# An antibody Fv against an ASCH domain, substitution by substitution

Let's begin with the surface this antibody came to cover. It belonged to an ASCH domain-containing protein from Actinomycetes, and it was built from helices, short stretches of strand and loops, with aromatic rings and prolines lying among charged side chains.

Here is the target: MASRPSHLATTPRSRDMPIYKQYYDLIANGSKTVEVRVAYSSMLRIKAGDRIRFTCRAESTLTQVKRVARYGTFDEMFDHESAAAINPTVTAEEQLRAIRDIFPAEKEALGVLAIEVAKVDAP

And here is the starting Fv: VH: QVQLVQSGAEVKKPGSSVKVSCKASGYTEDFDIFHWVRQAPGQGLEWMGVIDLEDDETDYNQRFKGRVTITADESTSTAYMELSSLRSEDTAVYYCARSDFNRYSLEYWGQGTLVTVSS VL: DIVMTQTPLSLSVTPGQPASISCRSSRSLLNRGGSNKLHWYLQKPGQSPQLLIYKASNRFIGVPDRFSGSGSGTDFTLKISRVEAEDVGVYYCSQSVQVNPTFGQGTKLEIK

In silico complex, binder last:
């Protein structure tokens, strides 16, 4: 049985993360299991066991973090992560273009996180 | 629907500091990414910096680095901009503006806060 | 910093006539994702700026269809098919391809 944090240590973190409707729907229906973020200092604190509530308008889906992987670039990430797990409706190339439309090159230089999640209601 | 309401006008002496607030209200569906833009009398628009309220990540225009501090309170959807070591050249209207996370188009703007620096 | 250059700096137009404003950038605004990160704003007299066009050619919600944007790379145009009295103000282009957005110097539109 894995040791739990001590009484004085923090519990697993919980946070809300807003997300666009098209990606929210994919998380909510279970077809997207990997979320991609720039490795800002706050994002680096996300650990396996944490909970993320993805929000879109009045809707939310509670998930638990299963795994966090860090890459130097989006290209490297797509070499190691399933494009279908990130977005099953488009190819890896289409995903890369969309991600780079969101993030300026300076932000990619901070690094890339692949955050694998599972819906809480699923287990 | 989305409204950005800024704190009121300020008159400041050279060498002092000012802190302007910007509160988002109304139905907001997406993001708390707040930009600060200033406009000196009769002049154009000058971007000062940005904060993402989700993680307090900031970026600053290097012209202002060292004098501008942008902070936020996610629980109240309020962003703050503090400008220190004020000079008469800092007399301007200071705007907050909000963007969605896919792009840095400034979709919603506050009413502006006039800061006058005079002795 | 990317320099944004607008022409003309002022424009006087008879109501009902078309108007055209040019914006040129010192480097390409076409990002790796295929979008032109160029935006147009209008600041009416005594008001805050308002977004008109984003990503070169997309009208923001509530913007009349007499406004249109075009262009790619370094050369962009905002057109007003029929100028109305409510269109007076200063028009700004802006880029967001870099972390540090920059604005053009503005184009003042007047009714004559």
């Amino acid at each position: 049985m894995a040791s739990r944090p001590s009484h004085l240590a923090t519990t697993p973190r919980s946070r809300d993360m807003p997300i666009y409707k098209q990606y929210y729907d994919l998380i909510a229906n279970g077809s997207k299991t990997v979320e991609v973020r720039v490795a800002y200092s706050s994002m680096l604190r996300i650990k396996a066991g944490d909970r993320i509530r993805f929000t879109c308008r009045a809707e939310s889906t509670l998930t638990q973090v299963k795994r966090v992987a860090r890459y130097g670039t989006f290209d490297e990430m797509f070499d190691h992560e399933s494009a279908a797990a990130i977005n099953p409706t488009v190819t890896a190339e289409e995903q890369l273009r969309a991600i780079r439309d969101i993030f300026p090159a300076e932000k990619e230089a901070l690094g890339v996180l692949a955050i694998e999640v599972a819906k809480v209601d699923a287990p | 629907q989305v409204q950005l309401v800024q704190s009121g006008a300020e008159v400041k002496k050279p060498g002092s500091s000012v802190k302007v607030s910007c509160k988002a209200s109304g139905y907001t569906e997406d993001f708390d990414i707040f930009h600060w833009v200033r406009q000196a009398p009769g002049q154009g628009l000058e971007w000062m910096g940005v904060i993402d309220l989700e993680d307090d990540e900031t970026d600053y225009n290097q012209r202002f680095k060292g004098r501008v501090t942008i902070t936020a309170d996610e629980s109240t959807s309020t962003a703050y901009m503090e400008l220190s070591s004020l000079r008469s050249e800092d007399t301007a209207v200071y705007y907050c503006a909000r963007s969605d996370f896919n792009r840095y188009s400034l979709e919603y703007w506050g009413q502006g806060t006039l800061v006058t620096v005079s002795s | 910093d990317i320099v944004m250059t607008q022409t003309p700096l002022s424009l006087s137009v008879t109501p009902g006539q078309p108007a055209s404003i040019s914006c040129r950038s010192s480097r390409s605004l076409l990002n790796r994702g295929g979008s032109n990160k160029l935006h147009w704003y209008l600041q009416k007299p005594g008001q805050s700026p308002q977004l008109l066009i984003y990503k070169a050619s997309n009208r923001f919600i509530g913007v009349p269809d007499r406004f249109s944007g075009s262009g790619s790379g370094t050369d962009f145009t905002l057109k007003i098919s029929r100028v109305e009295a409510e269109d007076v103000g200063v028009y700004y282009c802006s880029q967001s391809v870099q972390v540090n957005p920059t604005f053009g110097q503005g184009t003042k539109l007047e009714i004559k």

Every structure and binding change I describe came from a computer prediction, not a measurement. A script chose the substitutions, always applying them to the best design so far, the current lead. H: and L: mark the antibody's heavy and light chains, each numbered sequentially, and residues without a prefix are the target's.

## H:Phe101 to Gln

The first candidate changed H:Phe101 to Gln in CDR-H3. The starting antibody had no reliable placement on the target, so I can't say what the ring touched. The substitution seemed not to matter for predicted binding. Placement stayed uncertain, and the start remained the lead.

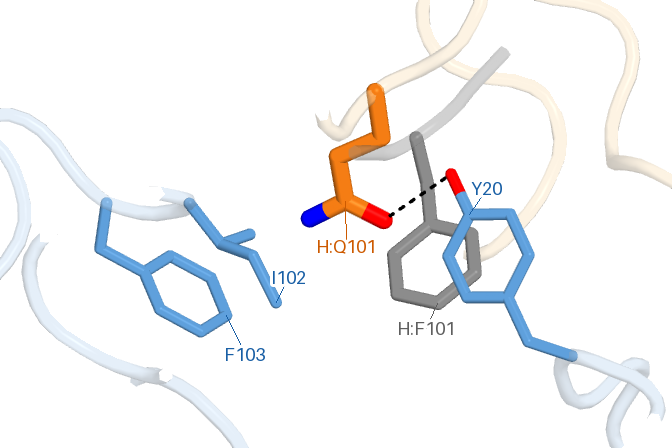
H:Phe101 to Gln near Tyr20, Ile102 and Phe103, with the old side chain gray, the new one orange and the target's residues blue. Throughout, dashed lines are the polar contacts of just the one model drawn; the discussion ignores those that don't recur across predictions.

## H:Phe101 to Trp, L:Arg32 to Trp, L:Gln98 to Asn

Next, tryptophans went into CDR-H3 and CDR-L1, and a shorter amide into CDR-L3, all at positions without known partners. The modeled complex suggested looser binding than the current lead's. It offered no trustworthy contacts to explain why.

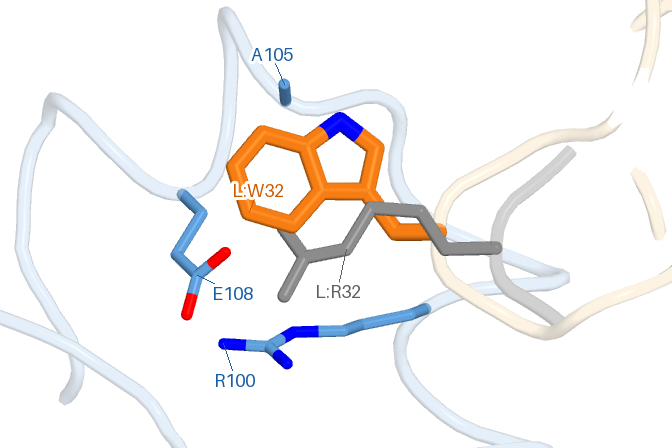
L:Arg32 to Trp beside Arg100, Ala105 and Glu108.

## H:Asp55 to His, L:Arg32 to Phe, L:Lys37 to Tyr

Here rings replaced three charged side chains in CDR-H2 and CDR-L1, again with no established contacts. The predicted effect on binding was a reduction. This candidate couldn't be placed either, so the cause stayed open.

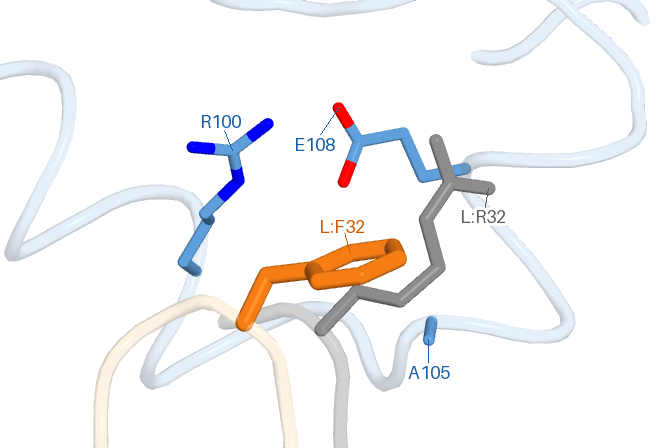
An overlay of L:Arg32 to Phe, with Arg100, Ala105 and Glu108.

## H:Asp55 to Glu

This substitution added one methylene to a CDR-H2 aspartate whose partners were unknown. In this binder, it boosted predicted binding, and the candidate became the current lead.

Now we had a complex to read, with H:Glu55 lying against Tyr40 and Phe103. Since the charge was unchanged, I'd infer that the extra reach helped the side chain meet those rings.

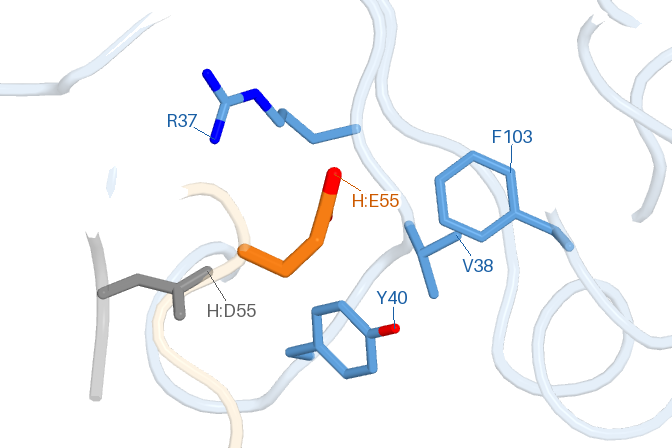
An overlay of H:Asp55 to Glu, with Arg37, Val38, Tyr40 and Phe103.

## H:Glu29 to Thr, H:Glu57 to Val, L:Gly33 to Asp

In CDR-H1, H:Glu29 had brushed Lys21 and Arg57. In CDR-H2, H:Glu57 had rested on Tyr40 and formed a salt bridge with Lys107, while L:Gly33 in CDR-L1 had skimmed Arg97, Arg100 and Asp101. This variant was one to drop, predicted to bind far worse.

It had no dependable placement. Removing the salt bridge, or putting an acid near Asp101, could have been responsible.

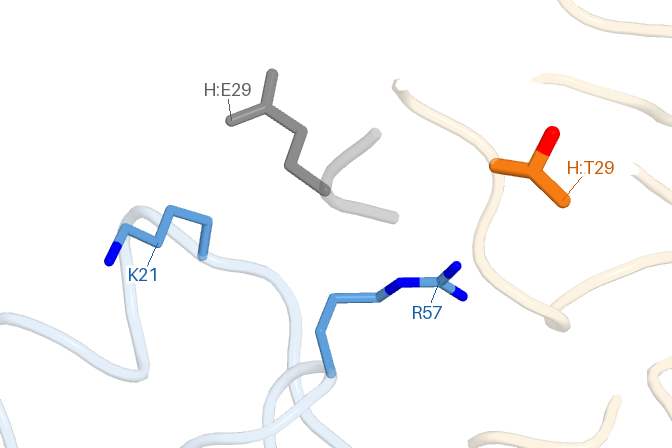
An overlay of H:Glu29 to Thr, with Lys21 and Arg57.

## H:Glu29 to Tyr, H:Glu54 to Val, L:Asn31 to Trp

Along with the lightly engaged H:Glu29, two better-connected residues changed. H:Glu54 in CDR-H2 had sat against Ile19 and Tyr20, with a backbone hydrogen bond to Arg37. L:Asn31 in CDR-L1 had hydrogen-bonded to both the backbone and side chain of Asp101. The set was predicted to be highly detrimental to binding.

The complex again became uncertain. Tryptophan probably couldn't reproduce asparagine's compact pairing, though I can't separate that from the other substitutions.

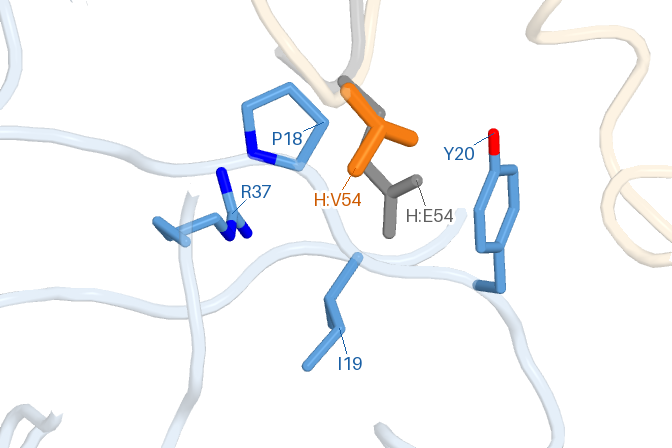
H:Glu54 to Val beside Pro18, Ile19, Tyr20 and Arg37.

## H:Thr28 to Pro, H:Glu54 to Gln, H:Phe101 to Tyr

H:Thr28 in CDR-H1 had grazed Arg57, H:Glu54 had met Ile19, Tyr20 and Arg37, and H:Phe101 had packed against Tyr20, Tyr23 and Ile102. Together, the substitutions seemed to make little difference to computed binding, and the lead stood.

H:Pro28 made no lasting contact, H:Gln54 only brushed the target, and H:Tyr101 kept Tyr20 and Ile102. Elsewhere, H:Glu29 gained a salt bridge to Arg57, and Ser42 traded its hydrogen bond with H:Asp56 for one with the backbone of H:Glu55. Gains and losses may have canceled.

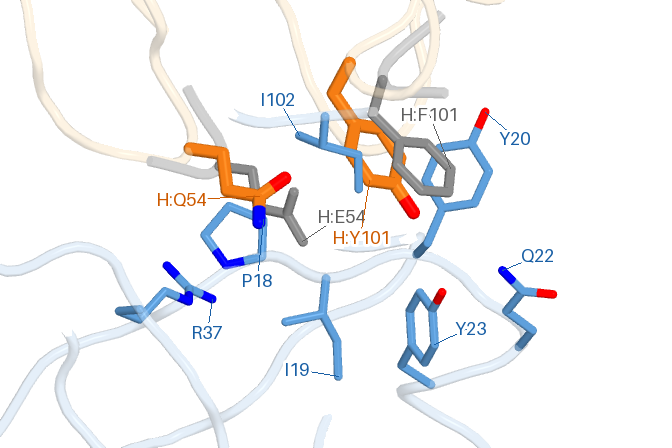
H:Glu54 to Gln and H:Phe101 to Tyr among Pro18, Tyr20, Tyr23, Arg37 and Ile102.

## H:Phe31 to Tyr, H:Glu55 to Phe, L:Ser35 to Tyr

H:Phe31 in CDR-H1 had covered Pro18, Ile19 and Tyr20, H:Glu55 had met Tyr40 and Phe103, and L:Ser35 in CDR-L1 had hydrogen-bonded to Asp101. The model suggested that these substitutions loosened binding. No reliable arrangement emerged; perhaps one or more of the larger side chains didn't fit.

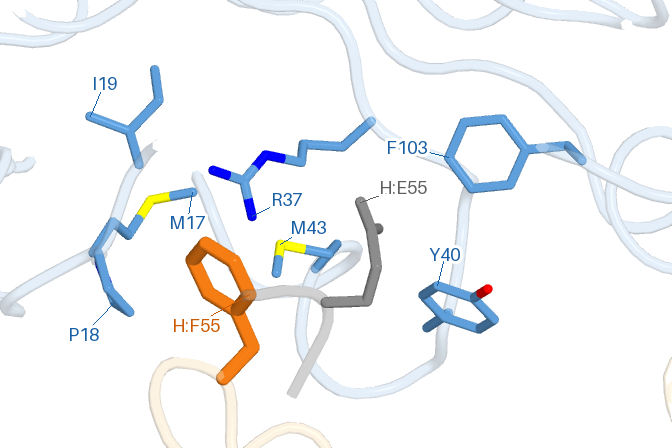
An overlay of H:Glu55 to Phe, with Arg37, Tyr40, Met43 and Phe103.

## H:Asp30 to Val, H:Glu54 to Ile, H:Phe101 to Tyr

Notice that these three residues, one from each heavy-chain CDR, had all touched Tyr20. Judged against the current lead, the predicted effect on binding was a large improvement, and all three substitutions went forward.

H:Val30 stayed on Tyr20, H:Ile54 covered Pro18 and Tyr20 while keeping its backbone bond to Arg37, and H:Tyr101 met Tyr20 and Ile102. New hydrogen bonds joined H:Glu29 to the backbone of Lys21, and the backbone of L:Val99 to Glu106. H:Tyr101 had already appeared in a neutral candidate, so I suspect the help came from replacing acids with nonpolar side chains around Tyr20, although neither replacement was tested alone.

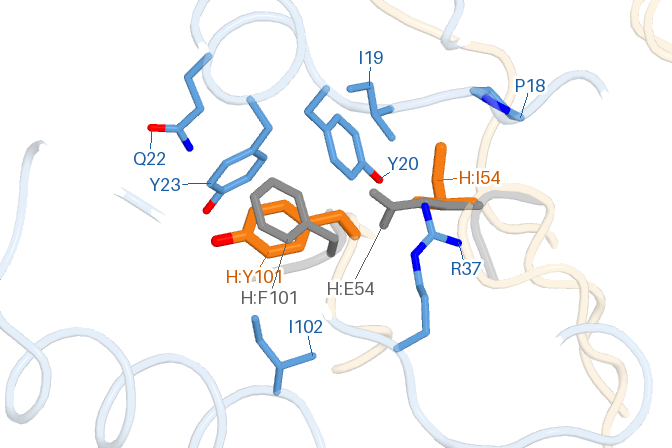
H:Glu54 to Ile and H:Phe101 to Tyr among Pro18, Ile19, Tyr20, Arg37 and Ile102.

## L:Arg32 to Phe

L:Arg32 had mixed surroundings. It had leaned on Ala105 and the like-charged Arg100 while forming a salt bridge with Glu108. In this binder, phenylalanine reduced predicted binding.

The ring kept both packing partners, but the salt bridge disappeared, as did the bond from L:Val99 to Glu106. Pairing with Glu108 apparently outweighed any repulsion from Arg100.

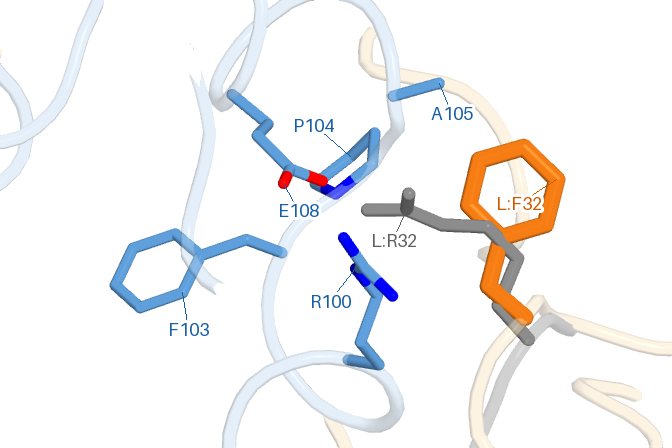
L:Arg32 to Phe beside Arg100, Pro104, Ala105 and Glu108.

## H:Glu29 to Gly, L:Gly33 to Lys, L:Val97 to Ile

By now H:Glu29 lay against Tyr20 and Lys21, bonding to the latter's backbone. L:Gly33 skimmed Arg97, Arg100 and Asp101, and L:Val97 in CDR-L3 just reached Pro104. The variant was discarded, with far worse computed binding.

Its placement was unreliable. Glycine removed an engaged side chain, and lysine brought bulk and positive charge toward two arginines; either might have hurt.

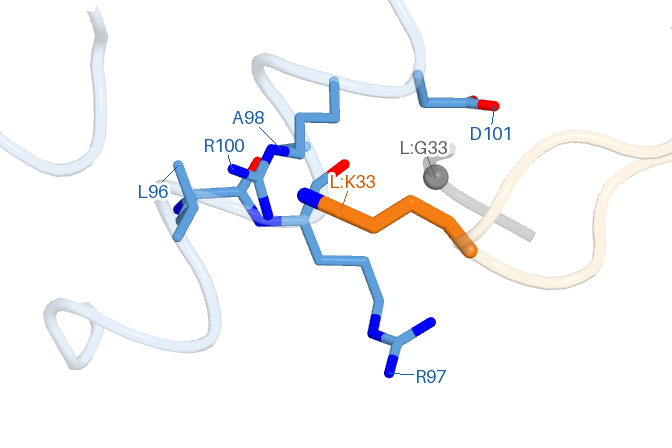
An overlay of L:Gly33 to Lys, with Arg97, Arg100 and Asp101.

## H:Val30 to Arg, H:Leu53 to Gln, H:Ile54 to Phe

H:Val30 had touched Tyr20, H:Leu53 in CDR-H2 had grazed Pro18, and H:Ile54 had packed against both. Relative to the current lead, the combination was expected to be very detrimental to binding.

H:Arg30 found no stable partner, although H:Gln53 still grazed Pro18 and H:Phe54 covered Pro18 through Tyr20 and kept the Arg37 bond. Hydrogen bonds from H:Glu29 to Lys21 and H:Asp32 to Tyr20 vanished, which pointed to a disturbed CDR-H1.

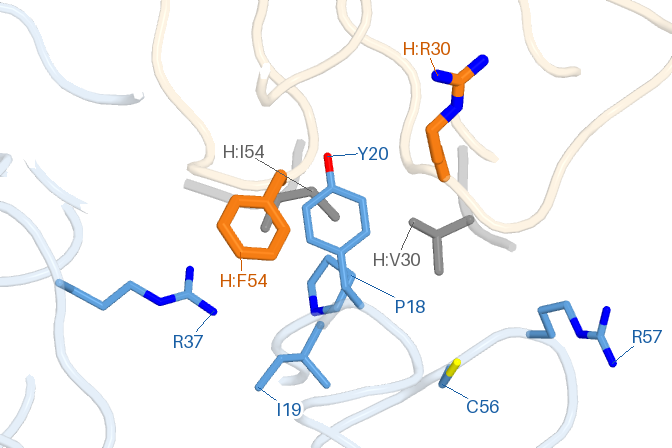
H:Ile54 to Phe and H:Val30 to Arg among Pro18, Tyr20, Arg37, Cys56 and Arg57.

## L:Asn31 to Lys

Recall that L:Asn31 had held Asp101 by both backbone and side chain. Putting a positive charge beside that acid seemed to hurt predicted binding.

L:Lys31 rested against Asp101 but hydrogen-bonded to the backbone of Phe103, and L:Lys55 in CDR-L2 lost its salt bridge to Asp101. Hydrogen-bond geometry probably mattered more here than opposite charge.

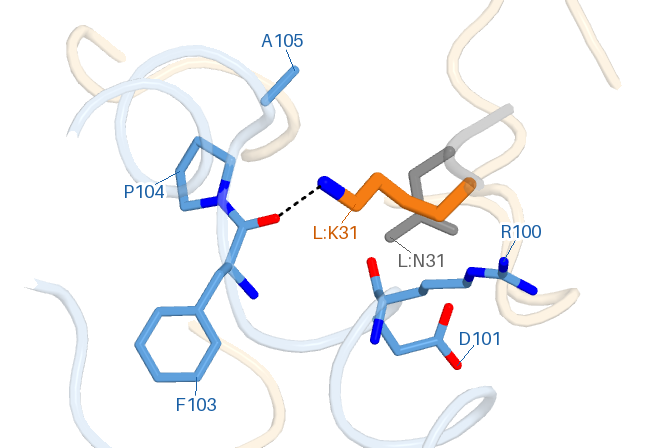
L:Asn31 to Lys beside Arg100, Asp101 and Phe103.

## L:Ser35 to Asn

L:Ser35 had also hydrogen-bonded to Asp101. The modeled complex suggested that asparagine left binding about the same, so serine stayed.

L:Asn35 kept the bond and added packing against Asp101, while L:Lys37 lost its own packing there and H:Val30 picked up Cys56. It looked like an even trade.

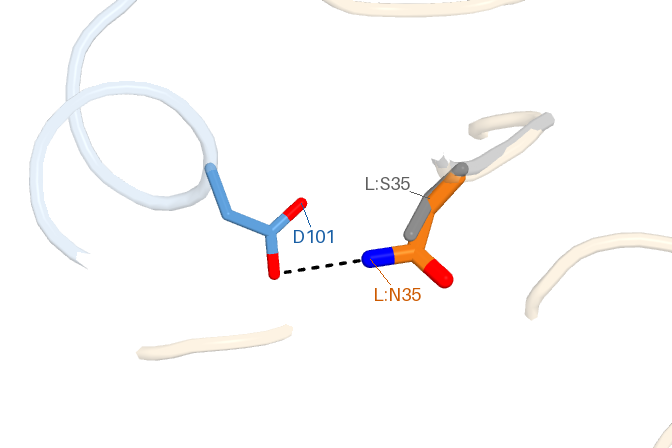
L:Ser35 to Asn beside Asp101.

## H:Tyr104 to Arg, L:Ser35 to Asn, L:Gln98 to Val

H:Tyr104 in CDR-H3 had lacked a consistent target contact, L:Ser35 had bonded to Asp101, and L:Gln98 had brushed Pro104 and Glu106. The predicted effect on binding was an improvement, and this candidate took the lead.

H:Arg104 lightly touched Ile102 and Phe103, L:Val98 kept the same faint contacts, and L:Asn35 bonded and packed with Asp101. L:Lys37 exchanged packing for a salt bridge to Asp101. That bridge may have helped, but asparagine alone had been neutral, and I can't credit any single substitution.

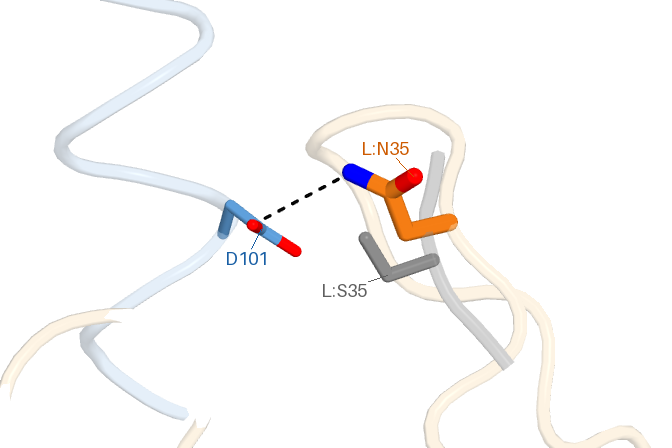
L:Ser35 to Asn in this candidate, shown with Asp101.

## What this target wanted

That candidate was the best overall, with a confidently modeled interface and far better predicted binding than the start. It carried H:Asp30 to Val, H:Glu54 to Ile, H:Asp55 to Glu, H:Phe101 to Tyr, H:Tyr104 to Arg, L:Ser35 to Asn and L:Gln98 to Val.

Here is its sequence: VH: QVQLVQSGAEVKKPGSSVKVSCKASGYTEVFDIFHWVRQAPGQGLEWMGVIDLIEDETDYNQRFKGRVTITADESTSTAYMELSSLRSEDTAVYYCARSDYNRRSLEYWGQGTLVTVSS VL: DIVMTQTPLSLSVTPGQPASISCRSSRSLLNRGGNNKLHWYLQKPGQSPQLLIYKASNRFIGVPDRFSGSGSGTDFTLKISRVEAEDVGVYYCSQSVVVNPTFGQGTKLEIK

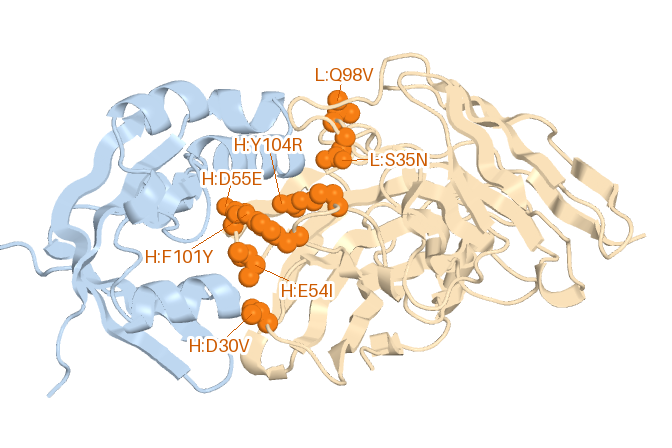
The whole final complex, with the target pale blue, the binder pale orange and side chains that differ from the start as orange spheres.

So what should you take away? Around Pro18 and Tyr20, the predictions favored branched nonpolar side chains at H:30 and H:54, a ring at H:101, and hydrogen bonds from H:Glu29 and H:Asp32. Hydrophobicity was no guarantee, since valine and phenylalanine at H:54 both appeared in poor combinations. Beside Tyr40, they favored glutamate over aspartate at H:55, in a loop where H:Asp56 bonded to Ser42 and H:Glu57 and H:Asp59 paired with Lys107.

On the light chain, the favored design surrounded Asp101 with small hydrogen-bonding side chains at L:31 and L:35 and lysines at L:37 and L:55. L:Arg32 reached Glu108, and L:Val99 lay over Pro104, Glu106 and Lys107.

The predictions argued directly against lysine at L:31 and phenylalanine at L:32. More tentatively, because those substitutions came in groups, they argued against charge at L:33, arginine at H:30, rings at H:55, and removing the glutamates at H:29 and H:57.